The target is the protein with UniProt accession O27280, or possibly one domain of it: MDSMNVPEVLEIKRIVEESESVKTFIFSWDFRREVRPGQFVMVWDFRDEKPMSVSLIDPVRSEIGISIRRVGEFTDRVHGLSEGDLLGIRGPYGRGFELMGRDILLVGGGIGMAPLAALADEATARGMRVDALVAARTADELLFLDRLEAAGVNISTCTDDGSCGFKGFAHERLLTLEENHDMAAVCGPEPMMFQVMRILDERDVPAQLSLERYMKCAVGICGQCCLDDTGFRVCAEGPVFWSQELSRVREFGRYRRDPAGRRVPW

The starting antibody Fv, numbered sequentially along each chain: VH: QVQLQQSGPGLVKPSQTLSLTCAISGDSVSSDSAAWNWIRQSPSRGLEWLGRTYYTSKWYNEYAVSVKSRITINPDTSKNQFSLQLNSVTPEDTAVYYCAREYKRDYYGMDVWGQGTLVTVSS VL: QSVLTQPPSASGTPGQRVTISCSGSSSNIGSYYVYWYQQLPGTAPKLLIYGNDRRPSGVPDRFSGSKSGTSASLAITGLQAEDEADYYCQSYDNSLSGYVFGGGTKLTVL

Predicted complex (target, then binder):
């Protein structure tokens, strides 16, 4: 192992309120270390440490952004912070998305749009055509729409309740969209990703999907992030996997494991 | 367009201090988008990074471990230049010395180099 | 002895494609951006490739960079006589806390 990974204590430079439940925390960052869309960092609030995807990669301003949805005690504490407050950051870790071809489809559900927003910025900067399907339960939870529009991304929306765009699930909307993409990138609730992957596989669209698992070490040592059947470690061999890699994993989309190793249905 | 002009003596006796200056035109030594580097090149060791200085909210220095005990890099905002001092030199410090601007935005790298100064360490 | 390993020489004829490799480790190329510099005889190095695979303005598109794992590569297509130079890769090394260079590759155009 070439390095000891310890958190660097960083000042919160800026906070963007993305929705009532989602904030983006922006830090100054030394871009000598490569940061790829789809990689994650471990965020430390001096009590607990949780993995969070990088949602903004801005080398011009020397900034990274990390989008956090308020879902529990750790994220409630982090959402209570202000600009100038401190957080520990270690990473980045994991395999990011790979870009190919000229036309990319992004399919994001909820907070899963965070790493896809970073990917959209990179794809547009490389001159690719970017289509995004942005999904949420309701219109107020659709993330990054203004940012994606400003980047020149072609946006389709869907909401479970029909308050914005297509009424229904992401995979249902996907069936009504054009089939002419060179690749796709998918991130969101695992049941959504499973359904989207099946459609993309039938269309012969190469797809990369970003998974979430429980993490402790983030460098592949403890085994807490392992997938059944293959032994892939989400923190080391993922979090981004090709659909072909996931097709061999029976657990994907069907169940998950808690920190004690017990199967838990989605 | 940014240009770097080096100056300083080309001959230094062993145990003395090597001292070089790099004058900057077309940019500011205190630019928050840049870091100011010294690199040397010899036939036996090739290109070797020595250190850099840069300003954000204050001045920072980073030095290569191999020379950290002997090196100082100083900015001079009034003259818009930065200097290298390498103490206690030996013949192994004989090299062509370069200054270089590192443009930090978009991880652009060392995009402007000085002309180089051959420094010989000899009795 | 360079932290980054390059072949000491490469050669090609005008119009051909040549590649120059740069091998490192997880403490440098595996985690940090790769840069390439061209050095013509008697001159300072010139930035050729930054950020693994991007070209500065003014660098011809026949120069390209790539990175896979802990290795990087510089490719030159449509080789020209003026491409005869020394080529250096560069990265940051976390274990050394500093920038590191390859040993250089002397490209000869035959």
């Amino acid at each position: 192992m070439d390095s000891m990974n310890v958190p660097e204590v960083l000042e919160i430079k800026r906070i963007v309120e993305e929705s009532e439940s989602v904030k983006t925390f922006i830090f100054s960052w030394d871009f000598r270390r490569e940061v790829r869309p789809g990689q994650f960092v471990m965020v430390w609030d001096f009590r607990d440490e949780k993995p969070m995807s990088v949602s903004l990669i801005d080398p011009v301003r020397s900034e990274i952004g990390i989008s956090i949805r308020r879902v529990g005690e750790f994220t409630d504490r982090v959402h209570g912070l202000s600009e100038g407050d401190l957080l520990g950051i270690r990473g980045p870790y994991g395999r990011g998305f790979e870009l190919m071809g000229r036309d990319i489809l992004l399919v994001g559900g909820g907070i899963g749009m965070a790493p896809l927003a970073a990917l959209a910025d990179e794809a547009t900067a490389r001159g690719m055509r970017v289509d995004a399907l942005v999904a949420a339960r309701t219109a107020d939870e659709l993330l990054f729409l203004d940012r994606l529009e400003a980047a020149g991304v072609n946006i389709s929306t869907c909401t479970d309740d029909g308050s914005c765009g297509f009424k229904g699930f992401a995979h249902e909307r996907l069936l009504t969209l054009e089939e002419n993409h060179d690749m796709a990138a998918v991130c969101g609730p695992e049941p959504m990703m499973f359904q989207v992957m099946r459609i993309l596989d039938e269309r012969d669209v190469p797809a990369q999907l970003s998974l979430e698992r429980y993490m402790k070490c983030a460098v592949g040592i403890c085994g807490q992030c392992c997938l059944d059947d293959t032994g892939f470690r989400v923190c080391a061999e993922g979090p981004v996997f090709w659909s072909q890699e996931l097709s061999r994993v029976r657990e994907f989309g069907r169940y998950r494991r808690d920190p004690a190793g017990r199967r838990v249905p989605w | 367009q940014v240009q770097l002009q080096q100056s300083g003596p080309g001959l230094v006796k062993p145990s003395q201090t090597l001292s070089l200056t790099c004058a900057i035109s077309g940019d500011s030594v205190s630019s928050d988008s840049a870091a100011w580097n010294w690199i040397r090149q010899s036939p036996s060791r090739g290109l070797e990074w020595l250190g850099r200085t840069y300003y954000t909210s204050k001045w920072y220095n980073e030095y290569a471990v191999s020379v950290k005990s002997r090196i100082t890099i100083n900015p001079d905002t009034s003259k818009n230049q930065f200097s290298l001092q390498l103490n206690s030199v030996t013949p192994e410090d004989t090299a062509v010395y370069y200054c270089a601007r590192e443009y930090k935005r978009d991880y652009y790298g060392m995009d402007v180099w000085g002309q180089g100064t051959l420094v010989t360490v000899s009795s | 002895q360079s932290v980054l390993t390059q072949p000491p020489s490469a050669s090609g004829t005008p119009g051909q494609r040549v590649t120059i490799s740069c091998s490192g480790s997880s403490s440098n190329i595996g985690s940090y951006y790769v840069y390439w510099y061209q050095q013509l005889p008697g001159t300072a190095p010139k930035l050729l490739i930054y950020g693994n695979d991007r070209r500065p303005s003014g660098v011809p598109d026949r120069f390209s960079g790539s990175k896979s794992g802990t290795s990087a590569s510089l490719a030159i297509t449509g080789l020209q006589a003026e491409d005869e130079a020394d080529y250096y890769c560069q990265s940051y090394d976390n274990s050394l806390s500093g920038y590191v260079f390859g040993g250089g590759t002397k490209l000869t155009v035959l």

All structures and binding outcomes here are computed, and none is measured.

The first mutant, heavy Lys104→Pro/light Tyr99→Glu, is predicted to hurt binding badly. In the starting design, heavy Lys104 in CDR-H3 only grazes target Pro59, while light Tyr99 in CDR-L3 rests against target Arg32. The mutant has no reliable pose, so its contacts cannot be read. Glutamate might seem a natural partner for arginine, but it lacks the broad ring that tyrosine offers. The starting design remains the running best.

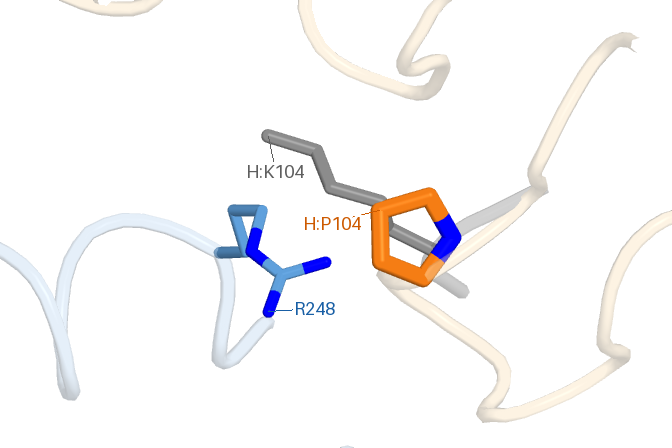
Heavy Lys104→Pro is shown with the old binder laid onto the new pose, the old side chain in gray, the new in orange and target Arg248 in blue. Here and below, any dashes link polar atoms that lie close in one sampled model; the text counts only contacts that most of the models share.

For heavy Lys104→Pro/light Gln90→Leu, predicted binding is up. The proline settles against target Val60, which heavy Arg105 no longer touches. Heavy Asp106 gains contact with target Phe31 and a backbone hydrogen bond to target Arg32, though it also nears the like charge of target Asp30. Light position 90 in CDR-L3 makes no lasting contact with either side chain. Proline may hold CDR-H3 in a useful shape, and its presence here casts suspicion on light Glu99 in the previous mutant. Both mutations carry forward.

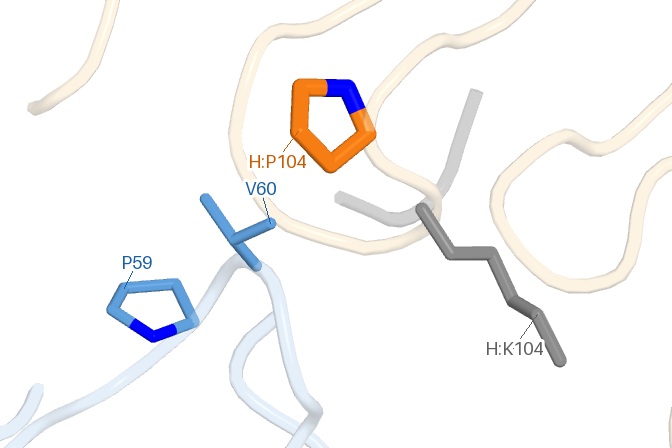
Heavy Lys104→Pro is shown with target Pro59 and Val60.

The heavy Asp106→His/light Leu90→Gln mutant slightly outperforms the running best in modelled binding. Histidine keeps the contact with target Phe31 but gives up the salt bridge and backbone hydrogen bond to target Arg32. Relief from the repulsion with target Asp30 may compensate, as may a new contact between heavy Tyr108 and target Pro59. The restored light Gln90 still has no stable contact. This becomes the running best.

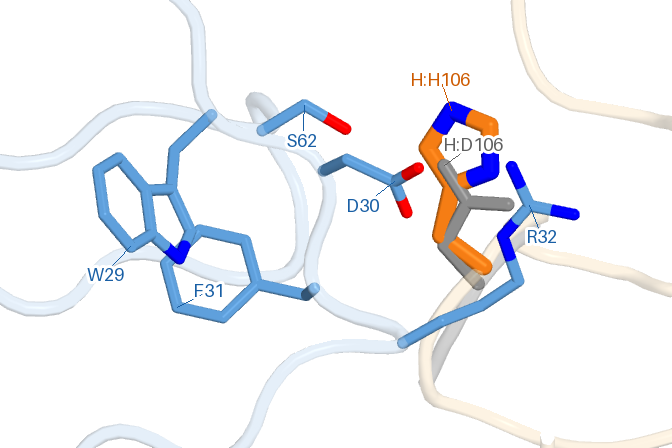
Heavy Asp106→His is shown with target Trp29, Asp30, Phe31, Arg32 and Ser62.

Heavy His106→Thr produces about the same computed binding as the running best. Threonine still lies against target Phe31 and adds a hydrogen bond to its backbone, but heavy Tyr108 loses its hold on target Pro59 and Val60. The gain and loss may cancel, and histidine stays.

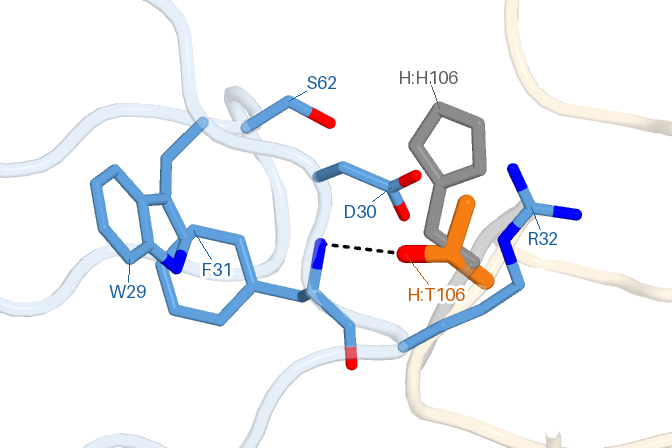
Heavy His106→Thr is shown with target Trp29 through Arg32 and Ser62.

Heavy His106→Val/heavy Tyr107→Val brings a steep decline in predicted affinity. Heavy Val106 touches target Asp30 and Arg32 as well as Phe31, and heavy Val107 keeps the tyrosine's contact with target Pro59. The light chain even gains contacts with target Asp2 and Glu34. However, heavy Tyr108 again leaves target Pro59 and Val60. The threonine mutant tolerates that loss, so the contacts do not explain so large a drop. Neither valine is kept.

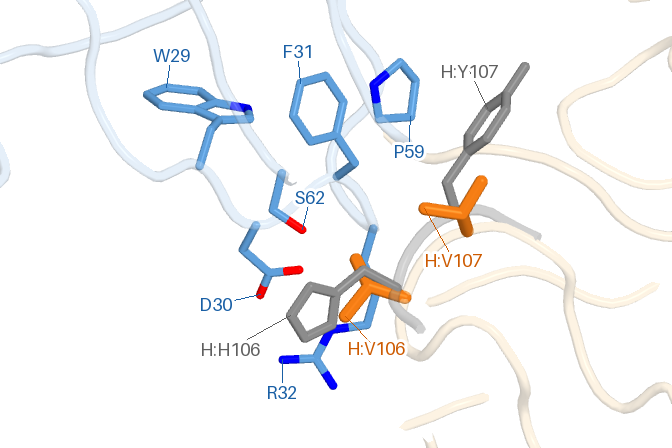
Heavy His106→Val/heavy Tyr107→Val is shown with target residues including Asp30, Phe31, Arg32 and Pro59.

With heavy His106→Asp/heavy Tyr108→Leu, binding is expected to stay about level. Aspartate recovers its salt bridge and backbone hydrogen bond to target Arg32, along with its closeness to target Asp30. Leucine loses the tyrosine's contacts with target Pro59 and Val60, perhaps for lack of reach, while heavy Pro104 picks up contact with that valine. The running best is unchanged.

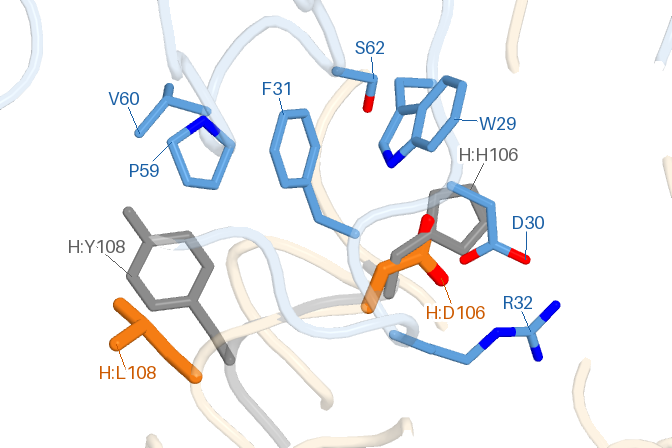
Heavy His106→Asp/heavy Tyr108→Leu is shown with target residues including Asp30, Arg32, Pro59 and Val60.

Heavy Tyr108→Phe/light Asp53→Tyr is predicted to do serious harm to binding. Beforehand, heavy Tyr108 covers target Pro59 and Val60, and light Asp53 in CDR-L2 forms a salt bridge with target Arg126. Afterward, the binder cannot be placed with confidence. Losing the charge pair seems a likelier cause than losing a hydroxyl, but the two are not tested separately. Both mutations are dropped.

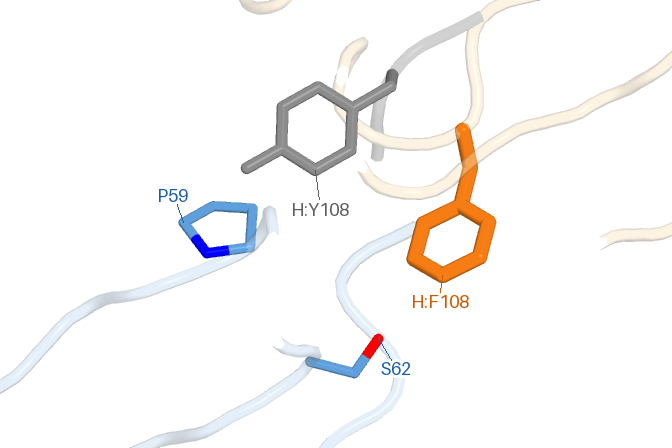
Heavy Tyr108→Phe is shown with target Pro59 and Ser62, the old binder overlaid on the new pose.

For heavy Ala35→Gly/heavy His106→Asp, computed binding is slightly up. Heavy position 35 in CDR-H1 has no stable target contact before or after. Aspartate retains histidine's contact with target Phe31 and restores the salt bridge to target Arg32, again close to target Asp30. Since an earlier mutant with the reverse exchange also gains slightly, neither residue is clearly preferred, and glycine may be acting indirectly. The pair enters the running best.

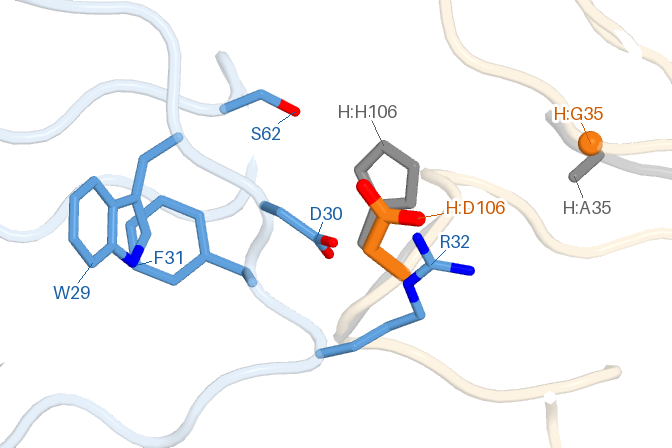
Heavy Ala35→Gly/heavy His106→Asp is shown with target Trp29 through Arg32 and Ser62.

The light Asn52→Tyr/light Asp53→Gln/light Tyr99→Glu mutant falls far short of the running best in predicted binding. It replaces an asparagine that hydrogen-bonds to target Glu34, the aspartate paired with target Arg126, and a ring lying against target Arg32. No trustworthy pose emerges. The blame cannot be divided, although light positions 53 and 99 each figure in an earlier large loss. Nothing carries forward.

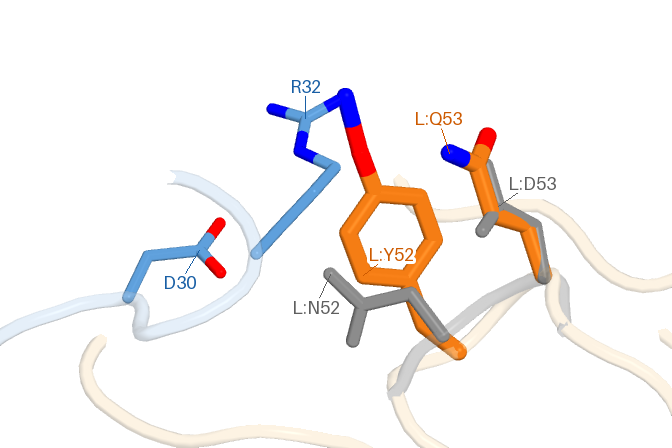
Light Asn52→Tyr/light Asp53→Gln is shown with target Asp30 and Arg32, the old binder overlaid on the new pose.

Heavy Ser33→Thr/heavy Gly35→Ala/heavy Asn61→Tyr/light Ser31→Asp/light Tyr35→Trp produces slightly tighter modelled binding. In CDR-L1, light Trp35 reaches target Arg32, where the tyrosine makes no lasting contact. Light Asp31 preserves serine's contact with target Met4 and its backbone hydrogen bond to target Glu34. Heavy Thr33 now brushes target Val60, while heavy positions 35 and 61, the latter in CDR-H2, remain without stable contacts. A larger ring against the arginine is a plausible source of the gain, but no mutant isolates it. All five mutations are kept.

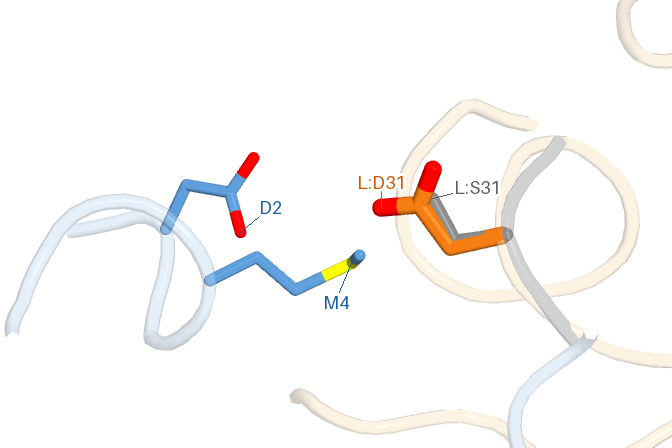
Light Ser31→Asp is shown with target Asp2 and Met4.

Light Arg54→Trp/light Tyr92→Asp shows a decline in predicted affinity. In CDR-L2, tryptophan lies against target Ala125 and Arg126, removing a repulsion with the latter but losing the hydrogen bond to the former's backbone. In CDR-L3, light Asp92 keeps touching target Arg32 and adds a salt bridge, yet light Trp35 loses contact with that arginine. Light Asn94 gains a hydrogen bond to the backbone of target Met1. Better charge matching apparently fails to repay the lost aromatic packing or the lost hydrogen bond, and the running best stands.

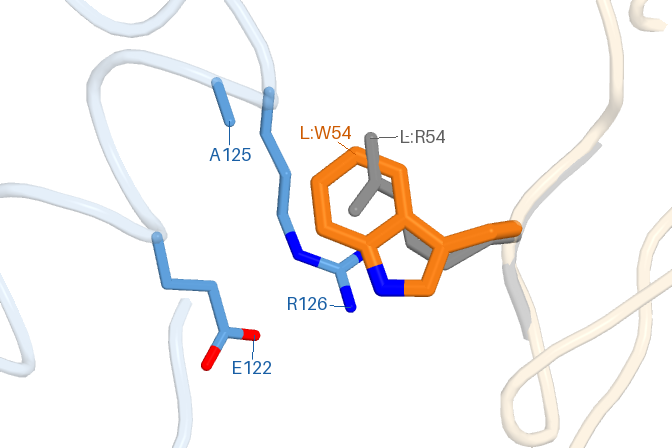
Light Arg54→Trp is shown with target Glu122, Ala125 and Arg126.

With heavy Tyr108→Glu/light Tyr99→Asp, binding is expected to weaken sharply. Acids replace one ring on target Pro59 and Val60 and another on target Arg32, and the resulting pose is too uncertain to interpret. A charge probably suits the nonpolar patch poorly, and an acid at light position 99 once more accompanies a large loss. Both tyrosines stay.

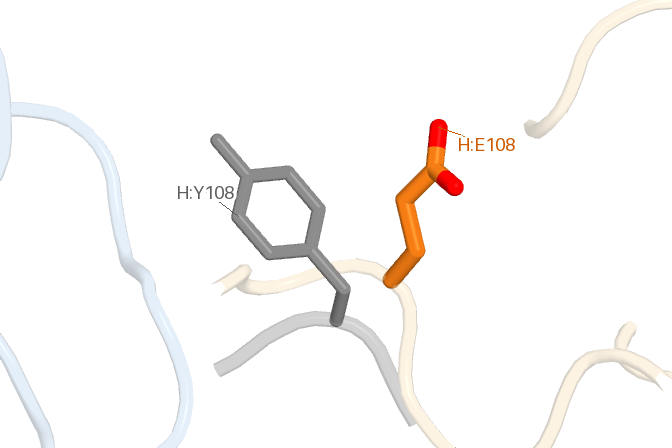
Heavy Tyr108→Glu is shown with the old binder overlaid on the new pose and no target residue near enough to draw.

Heavy Thr33→Ser/heavy Tyr103→Phe seems not to matter for computed binding. Serine skims target Val60 just as threonine does, and neither ring at heavy position 103 in CDR-H3 steadily engages the target. The deleted methyl and hydroxyl groups probably contribute little. The running best is retained.

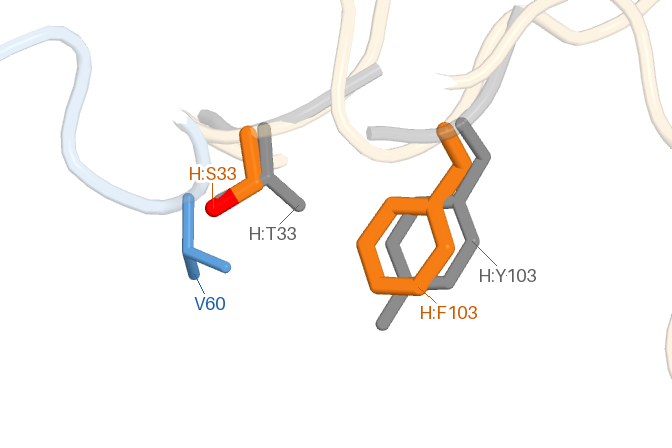
Heavy Thr33→Ser/heavy Tyr103→Phe is shown with target Val60.

For heavy Thr33→Ser/light Asp31→Glu/light Asn94→Tyr, predicted binding is slightly down. Heavy Ser33 loses the faint contact with target Val60. Light Glu31 keeps the contacts with target Met4 and Glu34, but the longer acid comes close to target Asp2. In CDR-L3, light Tyr94 trades a hydrogen bond to target Ser3 for one to target Asp2 and lies against both. The new repulsion may account for the small loss, though the other mutations could share in it. None is adopted.

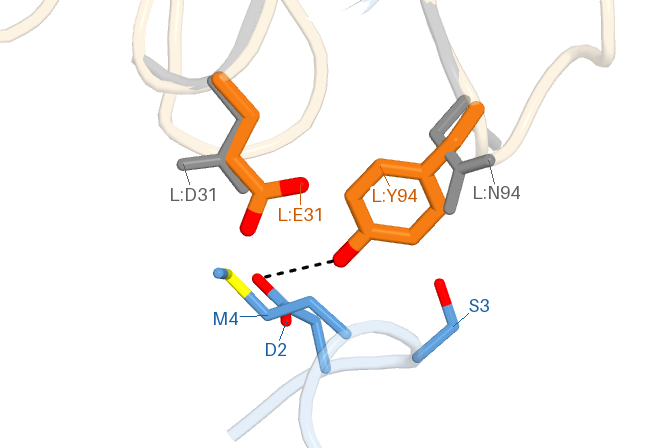
Light Asp31→Glu/light Asn94→Tyr is shown with target Asp2, Ser3 and Met4.

The best design overall carries heavy Ser33→Thr/heavy Asn61→Tyr/heavy Lys104→Pro/light Ser31→Asp/light Tyr35→Trp. It has a confidently modelled interface and is predicted to bind far better than the start. Its sequence is: VH: QVQLQQSGPGLVKPSQTLSLTCAISGDSVSSDTAAWNWIRQSPSRGLEWLGRTYYTSKWYYEYAVSVKSRITINPDTSKNQFSLQLNSVTPEDTAVYYCAREYPRDYYGMDVWGQGTLVTVSS VL: QSVLTQPPSASGTPGQRVTISCSGSSSNIGDYYVWWYQQLPGTAPKLLIYGNDRRPSGVPDRFSGSKSGTSASLAITGLQAEDEADYYCQSYDNSLSGYVFGGGTKLTVL

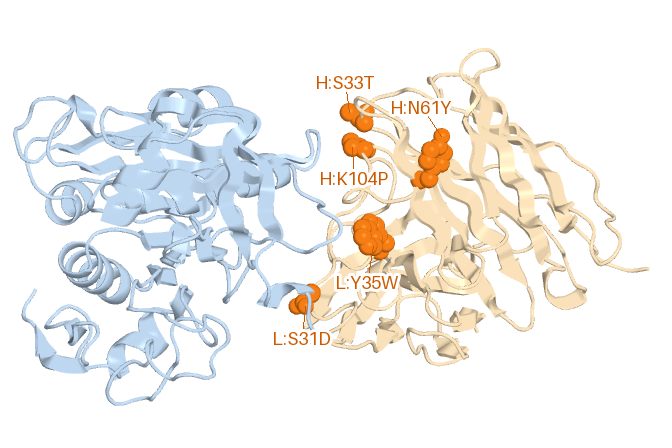
The whole final complex is shown with the target in pale blue, the binder in pale orange and the side chains that differ from the start as orange spheres.

The predictions favor a binder that surrounds target Arg32 with both rings and acids. Light Tyr32, Tyr33, Trp35, Tyr92 and Tyr99 supply the rings, and heavy Glu62 and Asp106 supply the salt bridges. Heavy position 106 also accommodates histidine or threonine, each keeping contact with target Phe31. Target Pro59 and Val60 suit the nonpolar surfaces of heavy Pro104, Tyr107 and Tyr108, although leucine at 108 is tolerated when heavy Asp106 returns with it. Polar partners complete the site: light Asn52, Lys67 and the backbone of light residue 31 hold target Glu34, and light Asp53 pairs with target Arg126.

The predictions disfavor acids in place of light Tyr92, light Tyr99 or heavy Tyr108, removal of the acid at light position 53, and paired valines at heavy positions 106 and 107. Each warning rests on combined mutations, so the individual costs remain uncertain. Overall, the modelled binding favors keeping the aromatic cover around target Arg32 over trading it for more negative charge.